# Nanobody design against flagellar assembly factor FliW

Target, FliW from Paenibacillus: MIVQSTRFGEIDVSDEQLITFEAGIFGFETNRRYALLQLDNEDPTFHVLQSLSDADLAFVIAEPFLFEPAYEFELPKAISEQLEIKNEGDTQVFGIVSVRAKDNVTMNLKAPIILNKKRNKAAQIILESTNHPIRHSLIKGGA

Starting nanobody, numbered sequentially along the chain: DVQLQASGGGSVQAGGSLRLSCVASQNLSSALALGWYRQVPGSQRERVALITLLKTTYAGSVEGRFTISRDNAKNSIYLQMNNLKPEDSAVYYCRAFWDGLYWGQGTQVTVSS

In silico complex, binder last:
């Protein structure tokens, strides 16, 4: 199908790229269906969640482990059941990336996105019992 | 409105060198990825070289011959192309990824045998 994005253009996506957030993303709870985009097959560092219903709504995401190898948390049982997770290997974790002014690129490590790759179901959760920051810098001194 | 302006293409004999330049209207220091892509007629654009926050990568066909670089003070991305081959002939495009995806206009590179 063709997905419209004001930030990423017109994109041809397959059914395997369609992701459902039953509760939405915080602040955007009525937008529940997204296309998961990988803009470069040779470098999977960043992905995009593009709303299927709002061309202006998209989130840049990346796996936090690429930037913070010690990143860890316990997945709540209720979320595991909601996402129908049966095998840990079917789970993928993302943090939302914010690109702002010069040298200000951050990842939200406190509210990760959990994706069941087999079911294409996702949820954003808040890690209440950890000290993970909302604005974890991805840039060390700029370049 | 983000603008990328590519230049530096031209004609060269095999074994020669060219340097492509791409000037951005936006600060490069917050870019998530900066790259050069190329396209021959009838084919999709393909990655030539890419700088991300984590690493720099090259297409296998150009590794060791091409070097991507950036100069944040000049808001510029470069592609140094050495030991050029006829199969490197293509339209070359720069691309930048901030919170959106932005392409420069193409610059033609032609390598004669």
């Amino acid at each position: 199908m063709i997905v419209q994005s004001t930030r990423f253009g017109e994109i041809d996506v397959s059914d395997e790229q369609l992701i459902t957030f039953e509760a939405g993303i915080f602040g955007f709870e009525t937008n529940r269906r997204y296309a998961l985009l990988q803009l470069d097959n040779e470098d999977p560092t960043f992905h995009v969640l593009q709303s299927l219903s709002d061309a202006d709504l998209a989130f840049v995401i990346a796996e936090p482990f690429l930037f913070e190898p010690a990143y860890e948390f316990e997945l709540p049982k209720a979320i595991s059941e909601q996402l129908e997770i049966k095998n840990e290997g079917d789970t993928q974790v993302f943090g939302i990336v914010s690109v702002r002014a010069k040298d200000n690129v951050t990842m939200n490590l406190k509210a990760p996105i959990i994706l069941n790759k087999k079911r294409n179901k996702a949820a954003q959760i808040i890690l209440e019992s950890t000290n993970h920051p909302i604005r974890h810098s991805l840039i060390k001194g700029g370049a | 409105d983000v603008q990328l302006q590519a230049s530096g293409g031209g004609s060269v004999q095999a074994g020669g060198s060219l340097r492509l330049s791409c000037v951005a209207s936006q600060n490069l220091s917050s870019a998530l990825a900066l790259g050069w892509y190329r396209q021959v007629p009838g084919s999709q654009r393909e990655r030539v070289a890419l700088i991300t926050l984590l690493k720099t990568t090259y297409a296998g066909s150009v590794e060791g011959r091409f070097t991507i670089s950036r100069d944040n003070a000049k808001n510029s991305i470069y592609l140094q192309m050495n030991n050029l081959k006829p199969e490197d002939s293509a339209v070359y495009y720069c691309r930048a990824f901030w919170d959106g995806l932005y392409w420069g206009q193409g610059t033609q590179v032609t390598v004669s045998s």

All structures and effects on binding here are computed predictions, presumably reasonable but not measured.

## 1. S30T, L54I, F97Y, L101F

Following S30T, L54I, F97Y and L101F, predicted binding was worse than for the running best, the starting nanobody. In CDR3, Y97 kept only target L39 from a hydrophobic group that had included F8, F46 and V60, and F101 lacked leucine's backbone hydrogen bond to target R7. Binder S29 also lost its hydrogen bond to target D103. These losses probably outweighed T30's closer fit against target D103, N104 and V105. Binder I54 kept the old contacts.

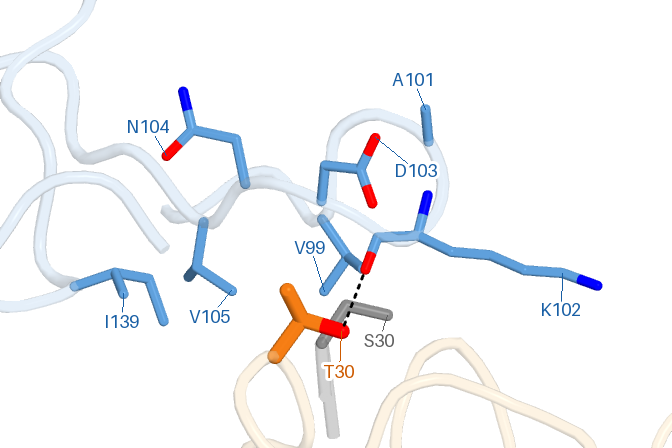
S30T near target D103, N104 and V105, with the old side chain gray, the new one orange and target residues blue. In every panel, a dashed line is a polar contact in that particular model; the discussion ignores those that don't recur across predictions.

## 2. S30P, D99Y, L101Y

With S30P, D99Y and L101Y, predicted binding came out far weaker than for the running best, and the model could not place the binder reliably. Binder D99 had formed a salt bridge with target R7, while L101 lay against target F8 and L39. Two bulky rings may have crowded this site, or proline may have distorted CDR1.

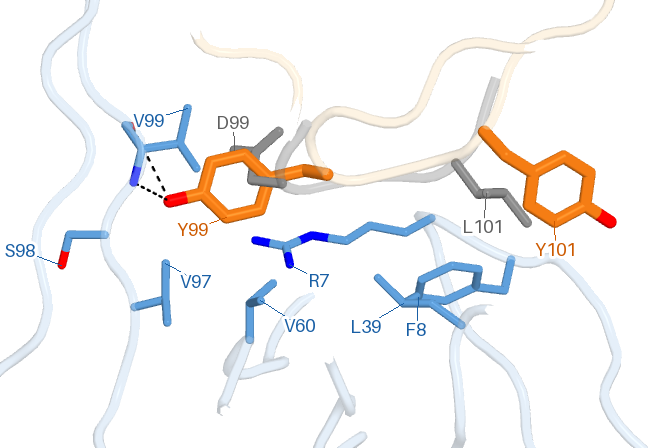
D99Y and L101Y near target R7, F8, L39 and V99.

## 3. L32P, D99E, G100S, L101G

The L32P, D99E, G100S, L101G mutant was predicted to engage the target far less strongly than the running best did, with no dependable complex. CDR1's L32 had sat against target F46 and the strand residues V97, V99 and V105. Proline there and glycine at binder position 101 plausibly removed hydrophobic anchors from both loops.

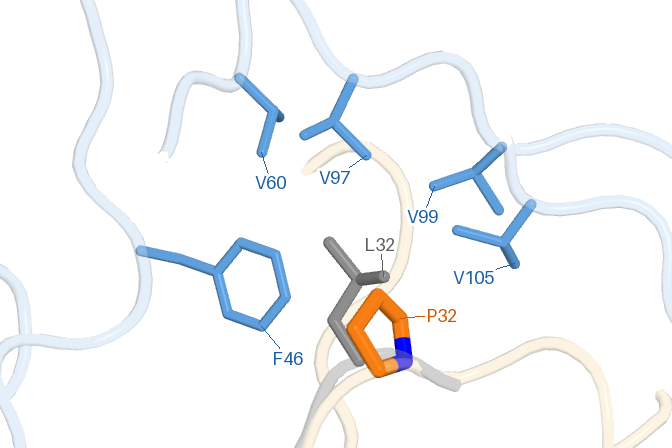
L32P near target F46, V97, V99 and V105, with the mutant laid onto the earlier design's pose.

## 4. G100S

Following G100S alone, the target was predicted to be bound about as well as by the running best. The CDR3 glycine had only grazed target R7 and F8. Serine rested against R7, but binder F97 lost contact with target F46, perhaps an even trade. The starting design remained the running best.

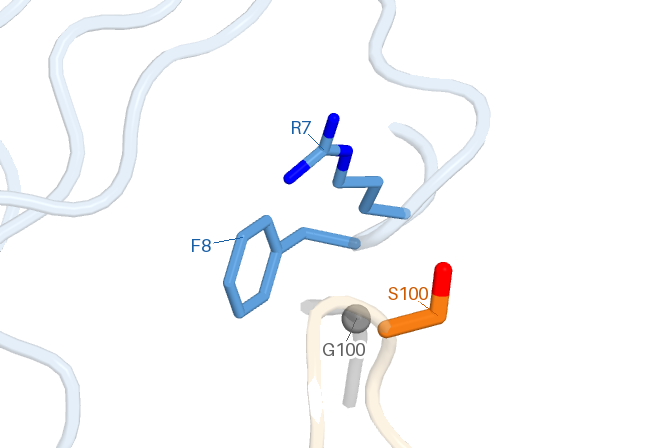
G100S beside target R7 and F8.

## 5. S30T, T52I, L53K, D99L

With S30T, T52I, L53K and D99L, computed binding came out far weaker than for the running best, and placement was uncertain. CDR2's L53 had nestled against target F46, F67 and L138, an unlikely home for a charged lysine. The mutant also put greasy side chains beside target D43 and T45 (binder position 52) and R7 (position 99), so several causes were possible.

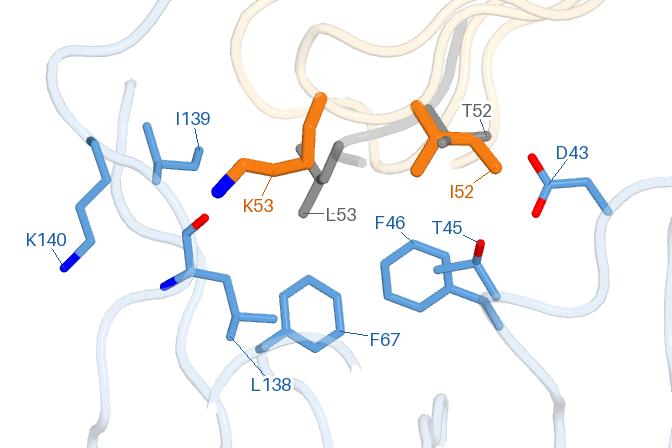
L53K and T52I near target D43, T45, F46, F67 and L138, with the mutant laid onto the earlier design's pose.

## 6. N27A, L54Q, D99W

The N27A, L54Q, D99W mutant was predicted to engage the target far less strongly than the running best did, without a trustworthy binding mode. Binder N27 had made no lasting contact, but L54 had covered target T45 and the helix residues L66 and F67. Polar glutamine probably suited that surface poorly, and tryptophan may have been too large beside target R7.

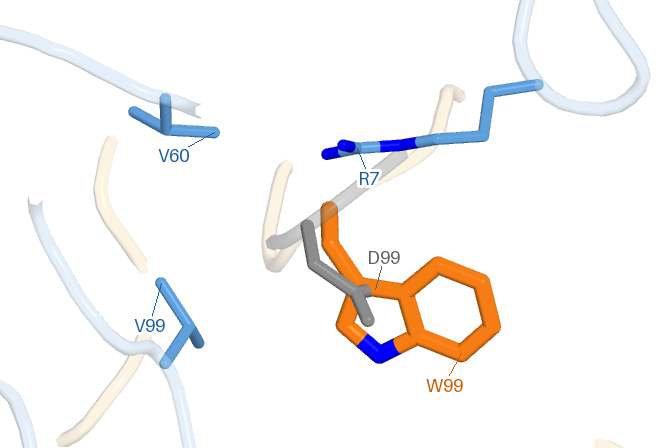
D99W near target R7, V60 and V99.

## 7. A33S, K55R, Y58V, G100F

Following A33S, K55R, Y58V and G100F, predicted binding about matched the running best, which stayed in place. Binder positions 33 and 58 remained off the interface, and R55 merely brushed target P44, as lysine had D43. F100 leaned on target T6 and R7, showing room for a ring. Framework R47 gained a salt bridge to target D40, while binder F97 lost target F46.

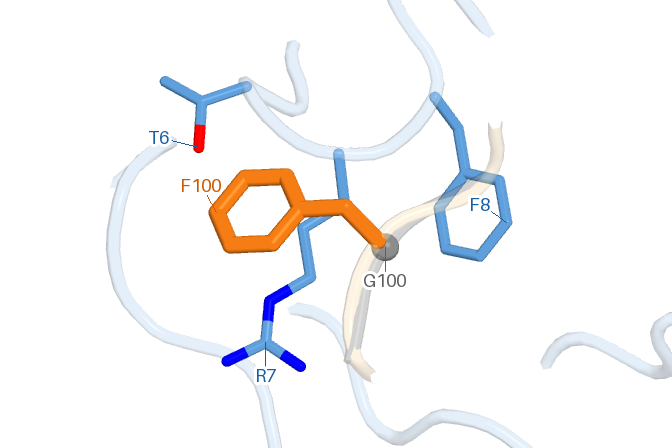
G100F beside target T6, R7 and F8.

## 8. L32I, L53E, D99W

With L32I, L53E and D99W, predicted binding came out far weaker than for the running best, and no reliable arrangement emerged. Glutamate put a charge where binder L53 had met target F46, F67 and L138, a likely penalty. The changed branching at binder position 32 and the tryptophan at 99 may also have contributed.

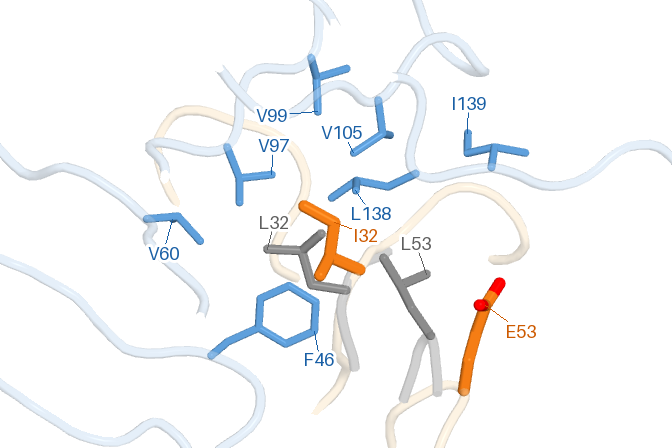
L32I and L53E near target F46, V97, V99, V105 and L138.

## 9. K55R, F97L, G100S

The K55R, F97L, G100S mutant was predicted to engage the target more strongly than the running best did, and replaced it. Binder R55 now formed a salt bridge with target D43, S100 rested against target R7, and binder R95 gained a hydrogen bond to the backbone of target L39. L97 kept only L39 of phenylalanine's partners.

The smaller leucine may have let the loops settle closer to the target. However, F97L was never tested alone, and the other mutations had appeared in neutral mutants, so the gain could be credited only to the combination.

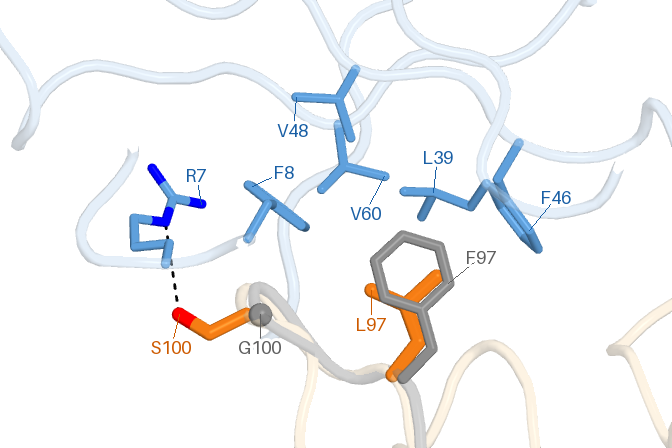
F97L and G100S near target R7, F8, L39, F46 and V60.

## 10. S29A, L54P, L97I, L101I

With S29A, L54P, L97I and L101I, predicted binding fell far below the new running best, and the binder's position was unresolved. Alanine removed the hydroxyl of binder S29, which had hydrogen-bonded to target D103. Proline may have bent CDR2 away from target L66 and F67, and the isoleucines may have fitted poorly against target L39 and F8.

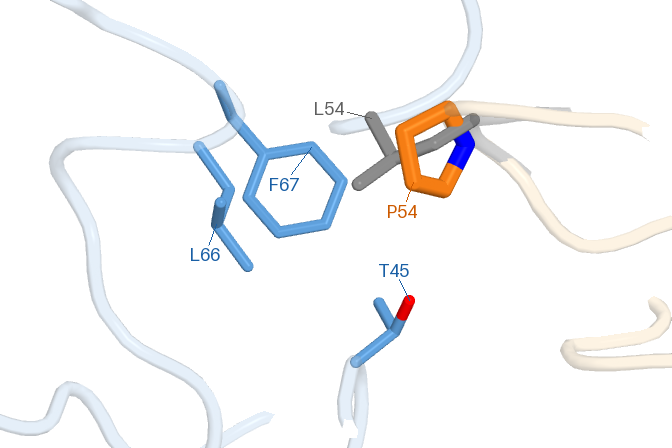
L54P near target T45, L66 and F67.

## 11. L32F, T52D, L54F

With L32F, T52D and L54F, computed binding came out far weaker than for the running best, with no credible docking. Both binder leucines had occupied hydrophobic sites, where rings might not fit. Aspartate at binder position 52 also risked repulsion from target D43, which threonine had only skimmed.

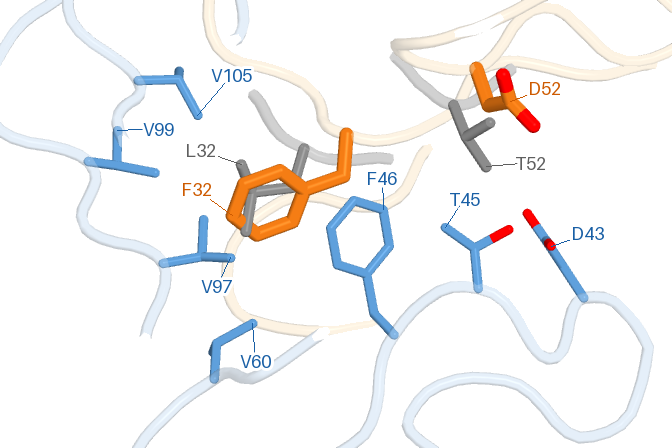
L32F and T52D near target D43, T45, F46, V97 and V105.

## 12. S29I, L32F, R95N, D99Y

The S29I, L32F, R95N, D99Y mutant was predicted to engage the target far less strongly than the running best did, and could not be positioned with confidence. It replaced the binder side chains that had hydrogen-bonded to target D103 (S29) and the L39 backbone (R95). Rings at binder positions 32 and 99 may have added crowding near target V99.

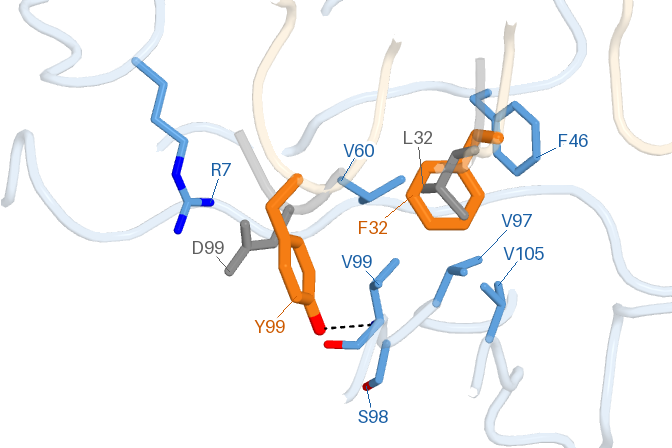
L32F and D99Y near target R7, F46, V99 and V105.

## 13. S30T, L50W, L97F, S100V

Following S30T, L50W, L97F and S100V, the target was predicted to be bound far worse than by the running best, and the complex was poorly defined. Binder T30, F97 and a large residue at 100 had each been accommodated before. That made L50W the leading suspect, though unproven: it put a much larger side chain where CDR2's leucine had lain against target D40 and D43.

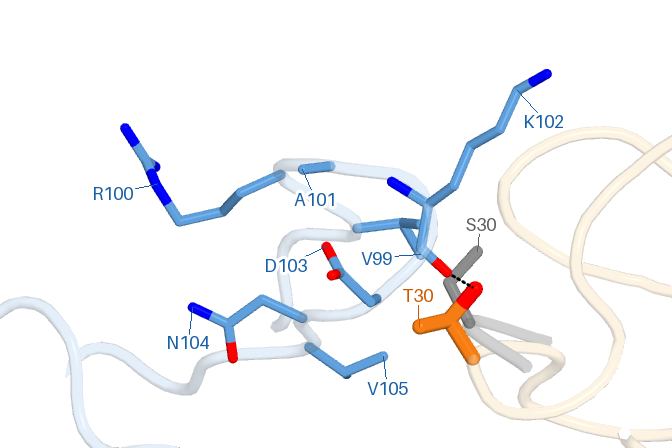
S30T near target V99, R100, D103 and V105.

## 14. S29A, L32G, L53I, W98N

With S29A, L32G, L53I and W98N, predicted binding came out far weaker than for the running best, again without a settled placement. Binder L32 and W98 had both covered target V99, so glycine and asparagine probably left that strand exposed. The mutant also removed the hydroxyl facing target D103 and reshaped the side chain facing target F46, F67 and L138.

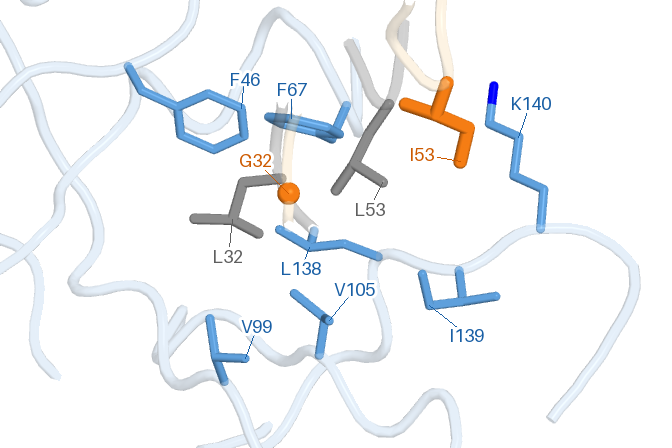
L53I and L32G near target F46, F67, V99, V105 and L138, with the mutant laid onto the earlier design's pose.

## 15. T52N

The T52N mutant was predicted to engage the target more strongly than the running best did, and was carried forward. CDR2's threonine had hardly reached target D43 and T45, whereas asparagine hydrogen-bonded to both. Binder R47 also came to rest against target D40. The gain belonged to this lone mutation, probably because the amide reached the polar loop without adding negative charge.

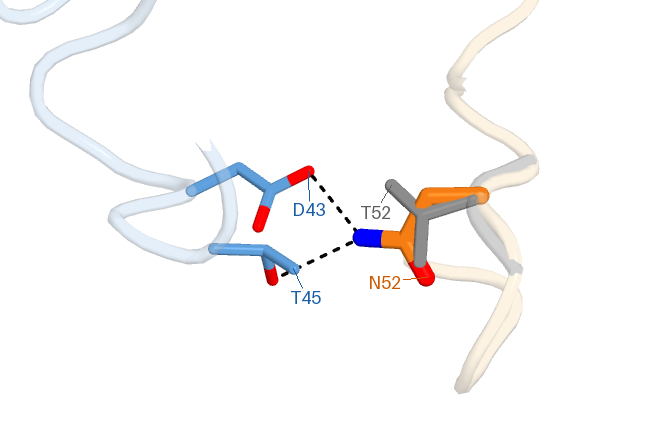
T52N beside target D43 and T45.

## 16. A33S, L34V, T57S, D99N

Following A33S, L34V, T57S and D99N, predicted binding was better than for the running best, and all were kept. Binder N99 retained aspartate's main-chain hydrogen bond to target R7 and its contact with target V99, and added a hydrogen bond to the V99 backbone. Unlike aspartate, its similarly sized amide can donate such a bond.

Binder N27 gained a hydrogen bond to target D103, while R47 lay less closely against target D40. Binder S57 only grazed target D43, and S33 and V34 made no lasting contact. D99N offered the most direct explanation but was not isolated.

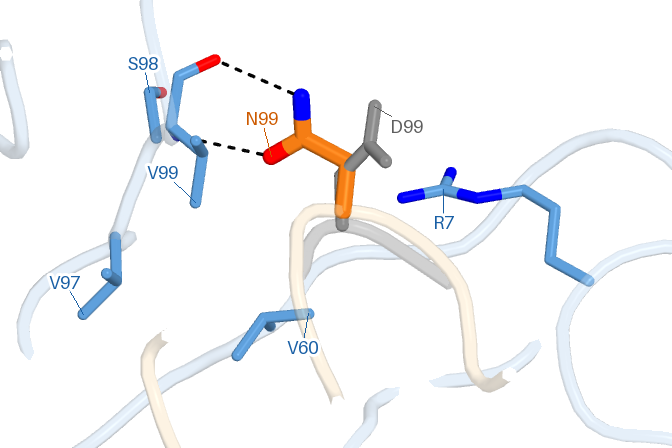
D99N near target R7, S98 and V99.

## The overall best design

Mutant 16 was the overall best, with a confidently modelled interface and predicted binding far better than at the start. It carried A33S, L34V, T52N, K55R, T57S, F97L, D99N and G100S.

Final nanobody: DVQLQASGGGSVQAGGSLRLSCVASQNLSSALSVGWYRQVPGSQRERVALINLLRTSYAGSVEGRFTISRDNAKNSIYLQMNNLKPEDSAVYYCRALWNSLYWGQGTQVTVSS

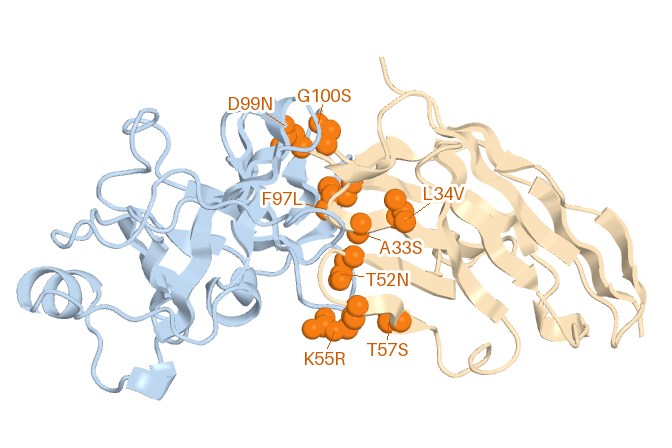
The final complex, with the target pale blue, the binder pale orange and side chains that differ from the start as orange spheres.

## What the predictions favor

The predictions favored leucines on the target's hydrophobic surface: binder L32 against F46, V97, V99 and V105; L53 against F46, F67 and L138; L54 against T45, L66 and F67; L97 against L39 and F46; and L101 against F8. Binder W98 covered target V99.

Around that core, they favored hydrogen-bond donors and positive charge facing the target's acidic loops. Binder Y37, R47 and R95 met target D40, N52 and R55 met D43 and T45, and N27 and S29 met D103. Binder positions 99 and 101 held target R7 through their main chain. Position 99 did best with a compact amide and did not need a negative charge, while 100 tolerated both small and large residues.

The changes to avoid appeared to be charge at binder position 53, replacement of L32, bulk at 50 or 99, acidic or greasy residues at 52, and prolines in the contact loops. Each was seen only alongside other mutations, so these cautions remain inferences.